The starting design was an antibody Fv directed at a zinc finger protein, modelled with its loops gathered around an exposed target phenylalanine and the stretches flanking it. All structures and outcomes described here came from computational prediction, and none from experiment. Residues are numbered sequentially along each chain, without an antibody numbering scheme.

Target sequence: MSEIVVYELDRPGAARSPAASSAGPASGAERRVRKVHAAPAAPGSRTTTGPRTLCGKDTFAMETAGWKPSEHPGAPWYPEEHASVVCPDCDAVMET

Starting design: VH: EVQLQQSGAELVKPGASVKLSCKASGYTFTDYLMHWVKQRPGQGLEWIGLIYTGFGEAYYNEKFKTRATLTVDKSSSTAYMQLSSLTSEDSAVYYCARTEPGSLYKDMDVWGTGTTVTVSS VL: QIVLTQSPALMAASPGEKVTITCSVSSSVDTSFFHWYQQKSETSPKPWIYGTSNLVSGVPIRFSGSGSGTSYSLTISSLEAEDAATYYCQQIYSPRSTFGGGTKLEIK

Heavy-chain Leu33, Leu50 and Lys106 and light-chain Ile92, Ser94 and Pro95 surrounded target Phe60, and Lys106 also hydrogen-bonded to the backbone of target Phe60 and Met62. In CDR-H2, Tyr52 lay against target Gly50 and Pro51, Phe55 covered target Pro40 to Ala42, Thr49 and Gly50, and Glu57 formed a salt bridge with target Arg52. Light-chain Asp30 paired with target Arg11, while light-chain Ser32 hydrogen-bonded to target Arg31.

With heavy-chain Phe55→Met + heavy-chain Pro101→Asn + light-chain Ser53→Asn, the binder was expected to bind less tightly than the starting design. The mutant could not be placed reliably. Phe55 and Pro101 had rested on the target's small residues, Pro101 on Thr48, so exchanging their rings for a flexible chain and an amide may have loosened the fit. Ser53 had made no consistent contact.

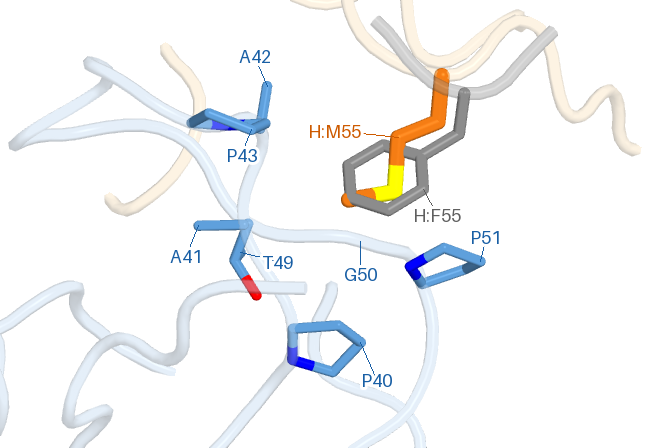
Heavy-chain Phe55→Met near target Pro40 to Pro43 and Thr49 to Pro51, with the old side chain gray, the new one orange and target residues blue. The close-ups each come from a single predicted structure, whose polar contacts are dashed; the text goes by what most predictions agree on, which may be fewer bonds.

The heavy-chain Tyr52→Trp + Phe55→Trp mutant was evaluated, and the predicted effect was inconsequential. In a shifted pose, Trp52 kept target Gly50 and Pro51 and extended to Thr49 and Phe60, while Trp55 exchanged target Pro40 for Pro51. Heavy-chain Tyr59 lost its contact with Pro51. The surface apparently accommodated larger aromatic rings without net gain.

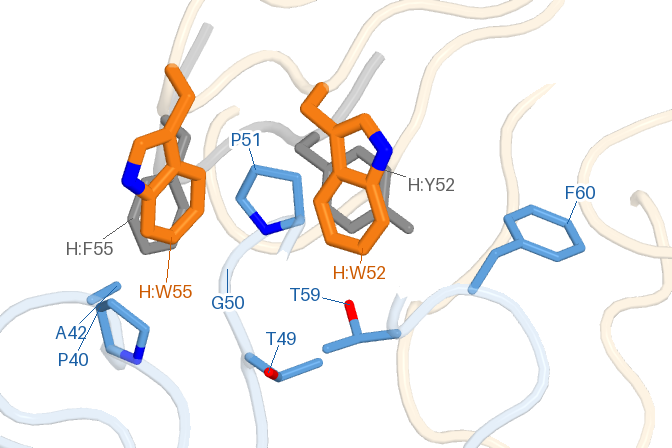
Heavy-chain Tyr52→Trp + Phe55→Trp beside target Pro40, Ala42, Thr49 to Pro51 and Phe60.

For heavy-chain Leu33→Tyr + heavy-chain Leu50→Met + light-chain Gly51→Leu, the prediction was much worse binding. No dependable pose emerged. Both leucines had touched target Phe60, and reshaping them may have crowded its ring. Gly51 had no regular contact, although a leucine there could have strained CDR-L2.

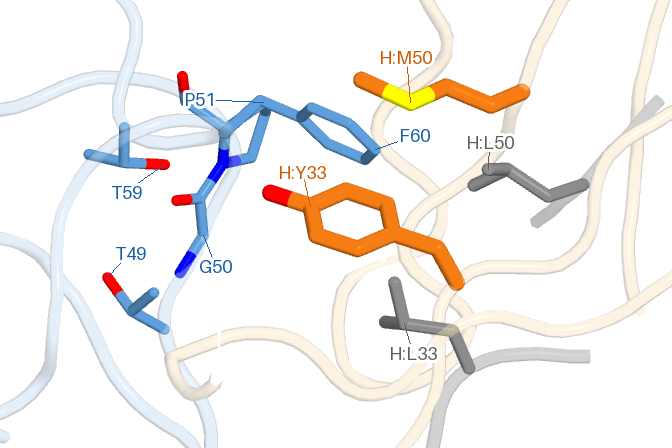
Heavy-chain Leu33→Tyr + Leu50→Met with target Thr49 to Pro51, Thr59 and Phe60.

Against the target, the heavy-chain Tyr52→Ile + Phe55→Glu form was predicted to perform far worse than the best design so far. Its placement was uncertain. Both aromatic rings over target Gly50 were gone, and a carboxylate now stood where Phe55 had covered proline and alanine. Flat rings probably suited this patch because they could lie close to its exposed backbone.

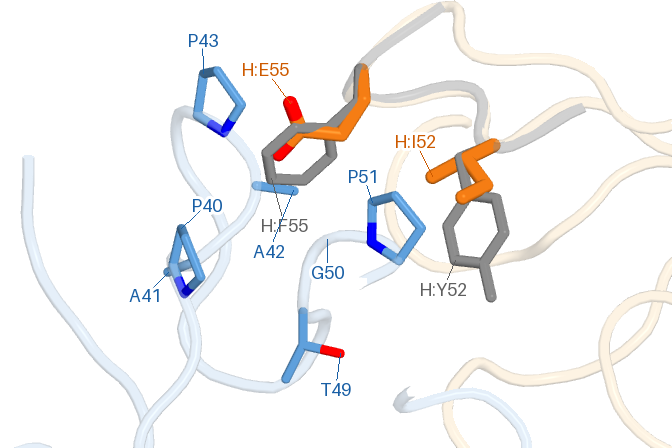
Heavy-chain Tyr52→Ile + Phe55→Glu, laid onto the earlier pose, near target Pro40 to Pro43 and Thr49 to Pro51.

With heavy-chain Tyr52→Gln + light-chain Asp30→Gly + light-chain Ser32→Thr, the binder was expected to bind much less tightly. The model again settled on no trustworthy arrangement. The replacements removed the ring against target Gly50 and Pro51, deleted the charge paired with Arg11 and altered the hydrogen-bond partner of Arg31. Their separate costs could not be resolved.

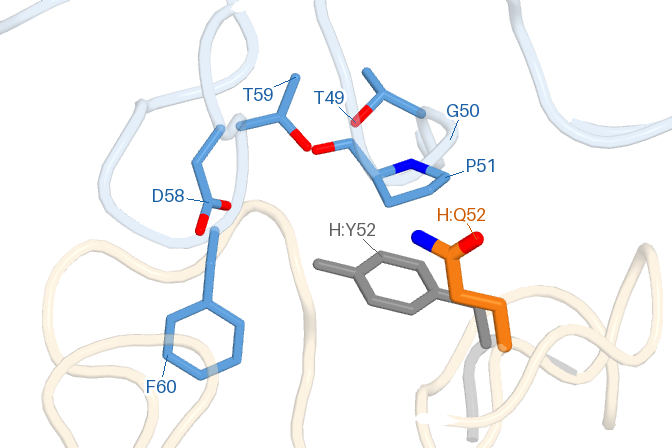
Heavy-chain Tyr52→Gln, laid onto the earlier pose, with target Thr49 to Pro51 and Asp58 to Phe60.

The computed verdict on heavy-chain Lys106→Ala + light-chain Pro95→Ile was strongly detrimental. The mutant had no well-defined pose. Lys106, in CDR-H3, had lain along target Phe60 and Ala61 while bonding to the backbone, and alanine had neither the reach nor the amino group for this. Pro95 had also touched Phe60.

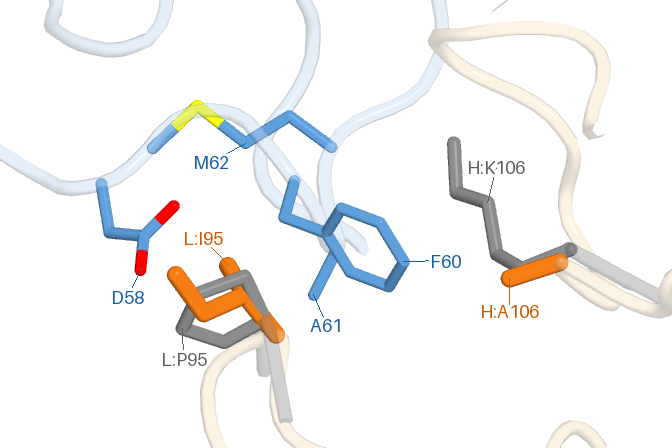
Heavy-chain Lys106→Ala + light-chain Pro95→Ile, laid onto the earlier pose, beside target Asp58 and Phe60 to Met62.

For heavy-chain Leu104→Asn + light-chain Thr31→Asn + light-chain Pro95→Ile, the likely result was no change in predicted binding. The pose shifted, and Asn104 only grazed target Glu63, whereas Leu104 had rested against Arg31. Lys106 lost target Ala61, Asn31 stayed uninvolved, and Ile95 maintained contact with Phe60. This tolerance of Ile95 suggested that losing Lys106 had been the larger problem in the preceding mutant.

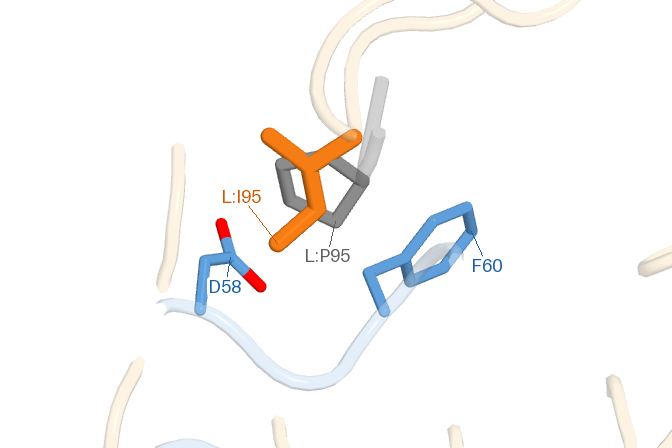
Light-chain Pro95→Ile beside target Asp58 and Phe60.

The heavy-chain Tyr52→Trp + light-chain Ser32→Asp + light-chain Val56→Ala form was predicted to perform far better than the best design so far. Asp32 formed salt bridges with both target Arg11 and Arg31, where serine had offered only a hydrogen bond to Arg31. Trp52 added target Phe60 to its Gly50 and Pro51 contacts, and position 56 remained uninvolved. Heavy-chain Leu104 gained a backbone hydrogen bond to Arg11, and heavy-chain Phe55 traded target Thr49 for Pro43. Because Trp52 had appeared earlier without net benefit, the charge pairing was a plausible cause, although no mutant isolated it. All three replacements were carried forward.

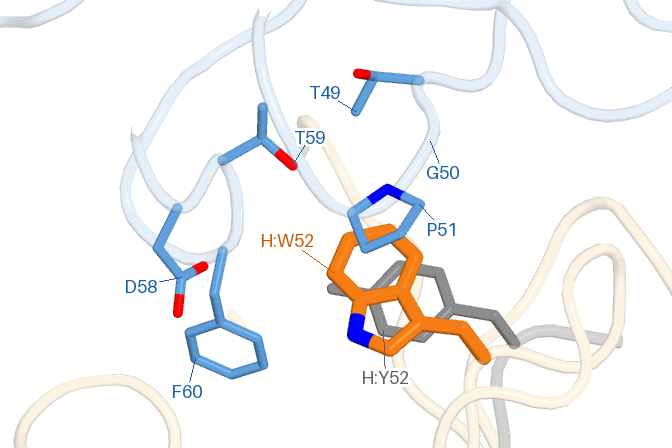
Heavy-chain Tyr52→Trp with target Thr49 to Pro51 and Asp58 to Phe60.

With heavy-chain Phe55→Tyr + heavy-chain Leu104→Trp + light-chain Ser94→Tyr, the binder was expected to bind much less tightly than this new best. Tyr55 hydrogen-bonded to the backbone of target Ala41, Trp104 spread over Leu9, Arg11, Ala19 and Arg31, and Tyr94 reached Asp58 as well as Phe60. However, the pose moved, the backbone bond to Arg11 disappeared, and heavy-chain Leu50 and Glu57 left target Phe60 and Pro51, respectively. The added bulk may have displaced a better fit.

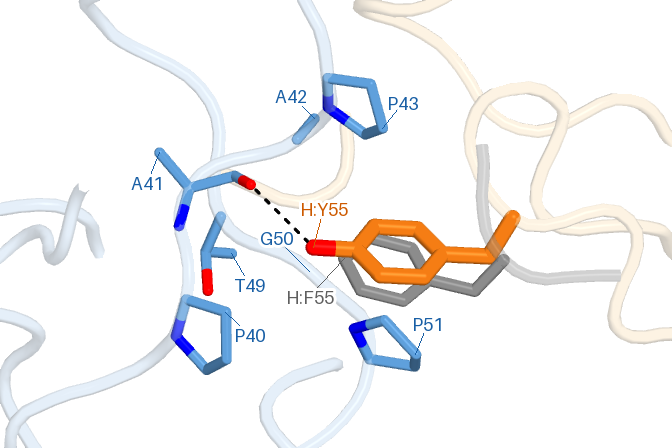
Heavy-chain Phe55→Tyr against target Pro40 to Pro43 and Thr49 to Pro51.

Heavy-chain Glu57→Val + heavy-chain Lys106→Arg + light-chain Ser94→Asp was modelled and judged strongly detrimental. Arg106 reproduced the contacts of lysine, including its proximity to the like-charged target Arg11. Val57 still touched target Pro51 but could not bridge to Arg52, and Asp94 left Phe60 and sat near the acidic target Asp58. A lost charge pair and a new repulsion were the likeliest explanations.

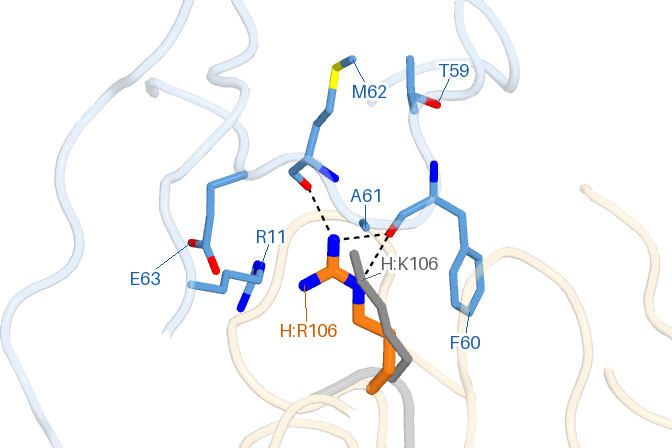
Heavy-chain Lys106→Arg with target Arg11 and Thr59 to Glu63.

For heavy-chain Phe55→Trp + Asp107→Tyr, the prediction was worse binding. Trp55 retained the phenylalanine's contacts except target Pro43, and neither residue at 107 engaged the target consistently. Heavy-chain Leu104 lost its hold on target Arg11 and Arg31, although light-chain Asp30 gained salt bridges to both. Tyr107 may have acted indirectly by disturbing CDR-H3.

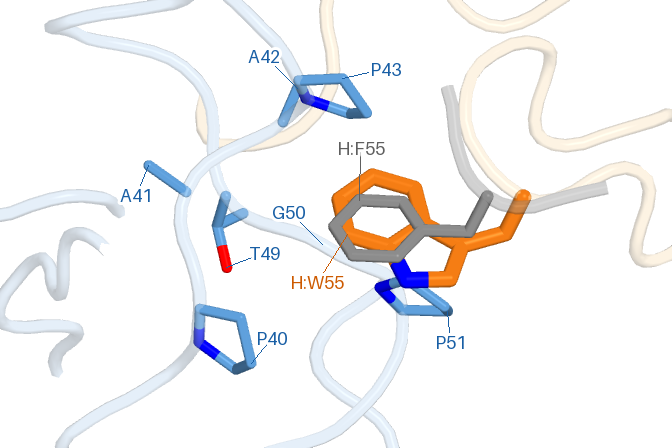
Heavy-chain Phe55→Trp beside target Pro40 to Pro43 and Thr49 to Pro51.

The heavy-chain Phe55→Trp + Ala58→Pro form was predicted to perform on a par with the best design so far. Trp55 made the same contacts as in the preceding mutant, Pro58 stayed out of the interface, and heavy-chain Glu57 slipped off target Pro51. Tryptophan thus seemed acceptable at 55, which pointed to Asp107→Tyr as the source of the previous decline.

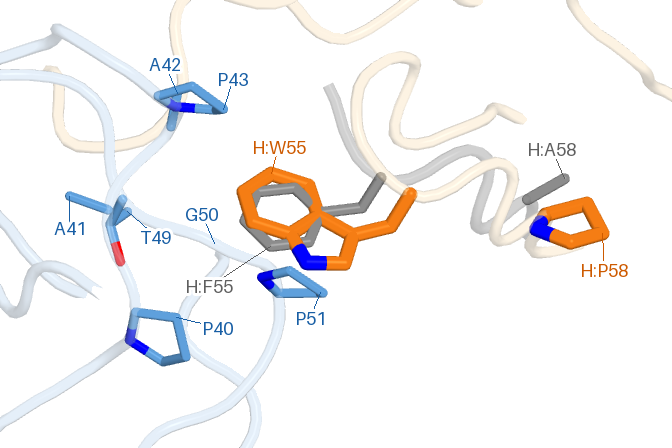
Heavy-chain Phe55→Trp + Ala58→Pro near target Pro40 to Pro43 and Thr49 to Pro51.

With heavy-chain Gly102→Leu + light-chain Asp30→Glu, the binder was expected to bind about as tightly. Leu102 made side-chain contacts with target Val6, Thr48 and Thr64 in place of the glycine's backbone hydrogen bond to Thr64. Glu30 formed a salt bridge with target Arg11, which Asp30 by then merely touched. Heavy-chain Asp31 lost a hydrogen bond to target Thr48 and light-chain Ser94 left Phe60, so gains and losses may have cancelled.

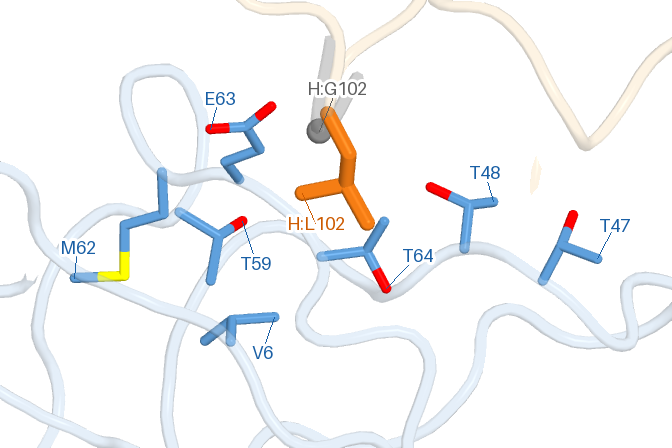
Heavy-chain Gly102→Leu among target Val6, Thr47, Thr48 and Met62 to Thr64.

The computed verdict on heavy-chain Glu57→Tyr + Leu104→Ile was strongly detrimental. Tyr57 kept target Pro51 but forfeited the Arg52 salt bridge, as valine had. Ile104 lay against target Glu63 and no longer engaged Arg11 or Arg31. Since an earlier mutant had left Arg31 at little cost, the missing charge at 57 was the more consistent suspect, though both replacements may have contributed.

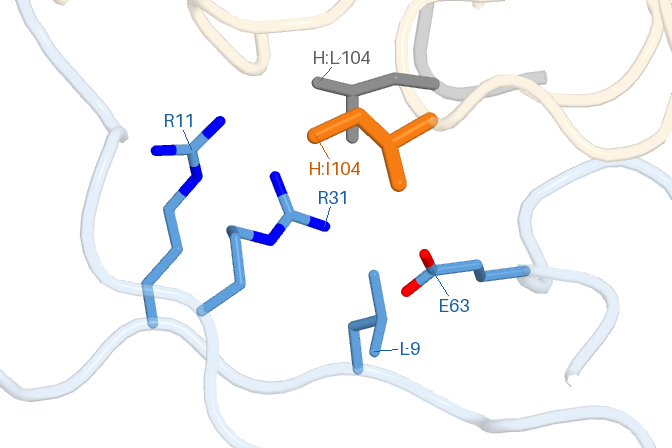
Heavy-chain Leu104→Ile with target Leu9, Arg11, Arg31 and Glu63.

For heavy-chain Tyr59→Glu + light-chain Asp30→Gln, the prediction was better binding. Glu59 gave up the tyrosine's hydrogen bond to target Arg52 and found no lasting partner, while Gln30 only brushed Arg11 and Pro12. Elsewhere, heavy-chain Asp31 gained a backbone bond to target Thr48, light-chain Tyr93 reached Ala61, and heavy-chain Phe55 traded Pro43 for Pro40. Heavy-chain Leu50 and light-chain Ser94 left target Phe60. These contacts did not clearly explain the improvement. Both replacements were carried forward.

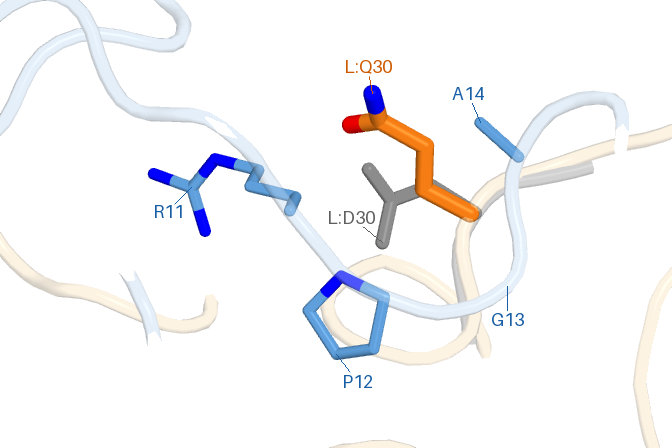
Light-chain Asp30→Gln beside target Arg11 to Ala14.

The heavy-chain Leu33→Arg + heavy-chain Lys106→Leu + light-chain Val29→Glu form was predicted to perform far worse than the best design so far. It adopted a different pose, in which Arg33 touched target Phe60 and paired with Asp58, and Glu29, like the valine, made no regular contact. Leu106 retained Phe60 but lost Ala61 and the backbone hydrogen bonds. As with alanine, the absence of a side-chain donor at 106 probably removed an anchor.

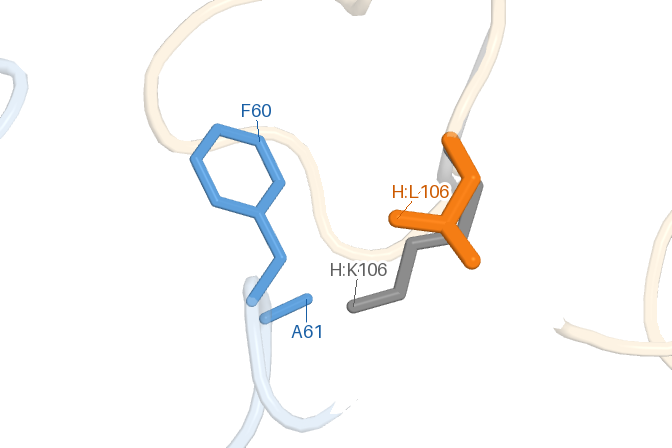
Heavy-chain Lys106→Leu beside target Phe60 and Ala61, with the old binder laid onto the new pose.

The best design overall combined heavy-chain Tyr52→Trp + Tyr59→Glu with light-chain Asp30→Gln + Ser32→Asp + Val56→Ala. It was predicted to bind far better than the starting design, and its interface was modelled with confidence.

Final design: VH: EVQLQQSGAELVKPGASVKLSCKASGYTFTDYLMHWVKQRPGQGLEWIGLIWTGFGEAEYNEKFKTRATLTVDKSSSTAYMQLSSLTSEDSAVYYCARTEPGSLYKDMDVWGTGTTVTVSS VL: QIVLTQSPALMAASPGEKVTITCSVSSSVQTDFFHWYQQKSETSPKPWIYGTSNLASGVPIRFSGSGSGTSYSLTISSLEAEDAATYYCQQIYSPRSTFGGGTKLEIK

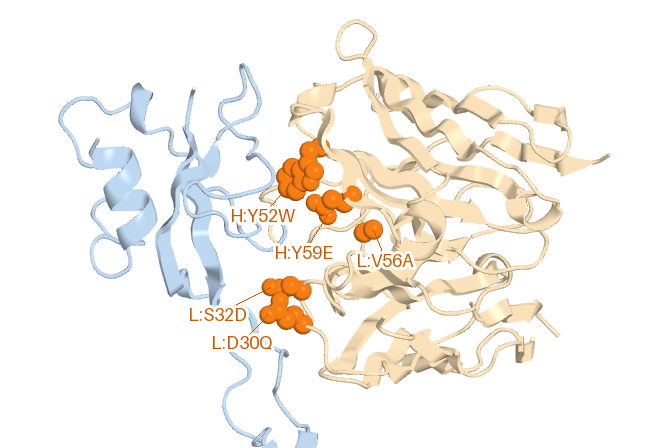
The whole final complex, with the target pale blue, the binder pale orange and side chains that differ from the start as orange spheres.

The predictions favored a binder that enclosed target Phe60 with heavy-chain Leu33, Trp52 and Lys106 and light-chain Ile92 and Arg96, the last also pairing with target Asp58. They favored aromatic rings at heavy-chain 52 and 55 over the target's glycine, proline and alanine residues, and a long hydrogen-bond donor at heavy-chain 106 for the backbone of target Phe60 and Met62. Acidic side chains were preferred at light-chain 32, between target Arg11 and Arg31, and at heavy-chain 57, opposite Arg52, whereas light-chain 30 did not need a charge. Heavy-chain Asp31, Gly102 and Leu104 added hydrogen bonds to target Ser45 and Thr48, Thr64 and Arg11, respectively.

The predictions argued against removing the CDR-H2 rings, making heavy-chain 106 nonpolar, neutralizing heavy-chain 57, placing an acid near target Asp58, or enlarging several contact residues at once. Because every mutant combined replacements, these preferences remained inferences from the series as a whole.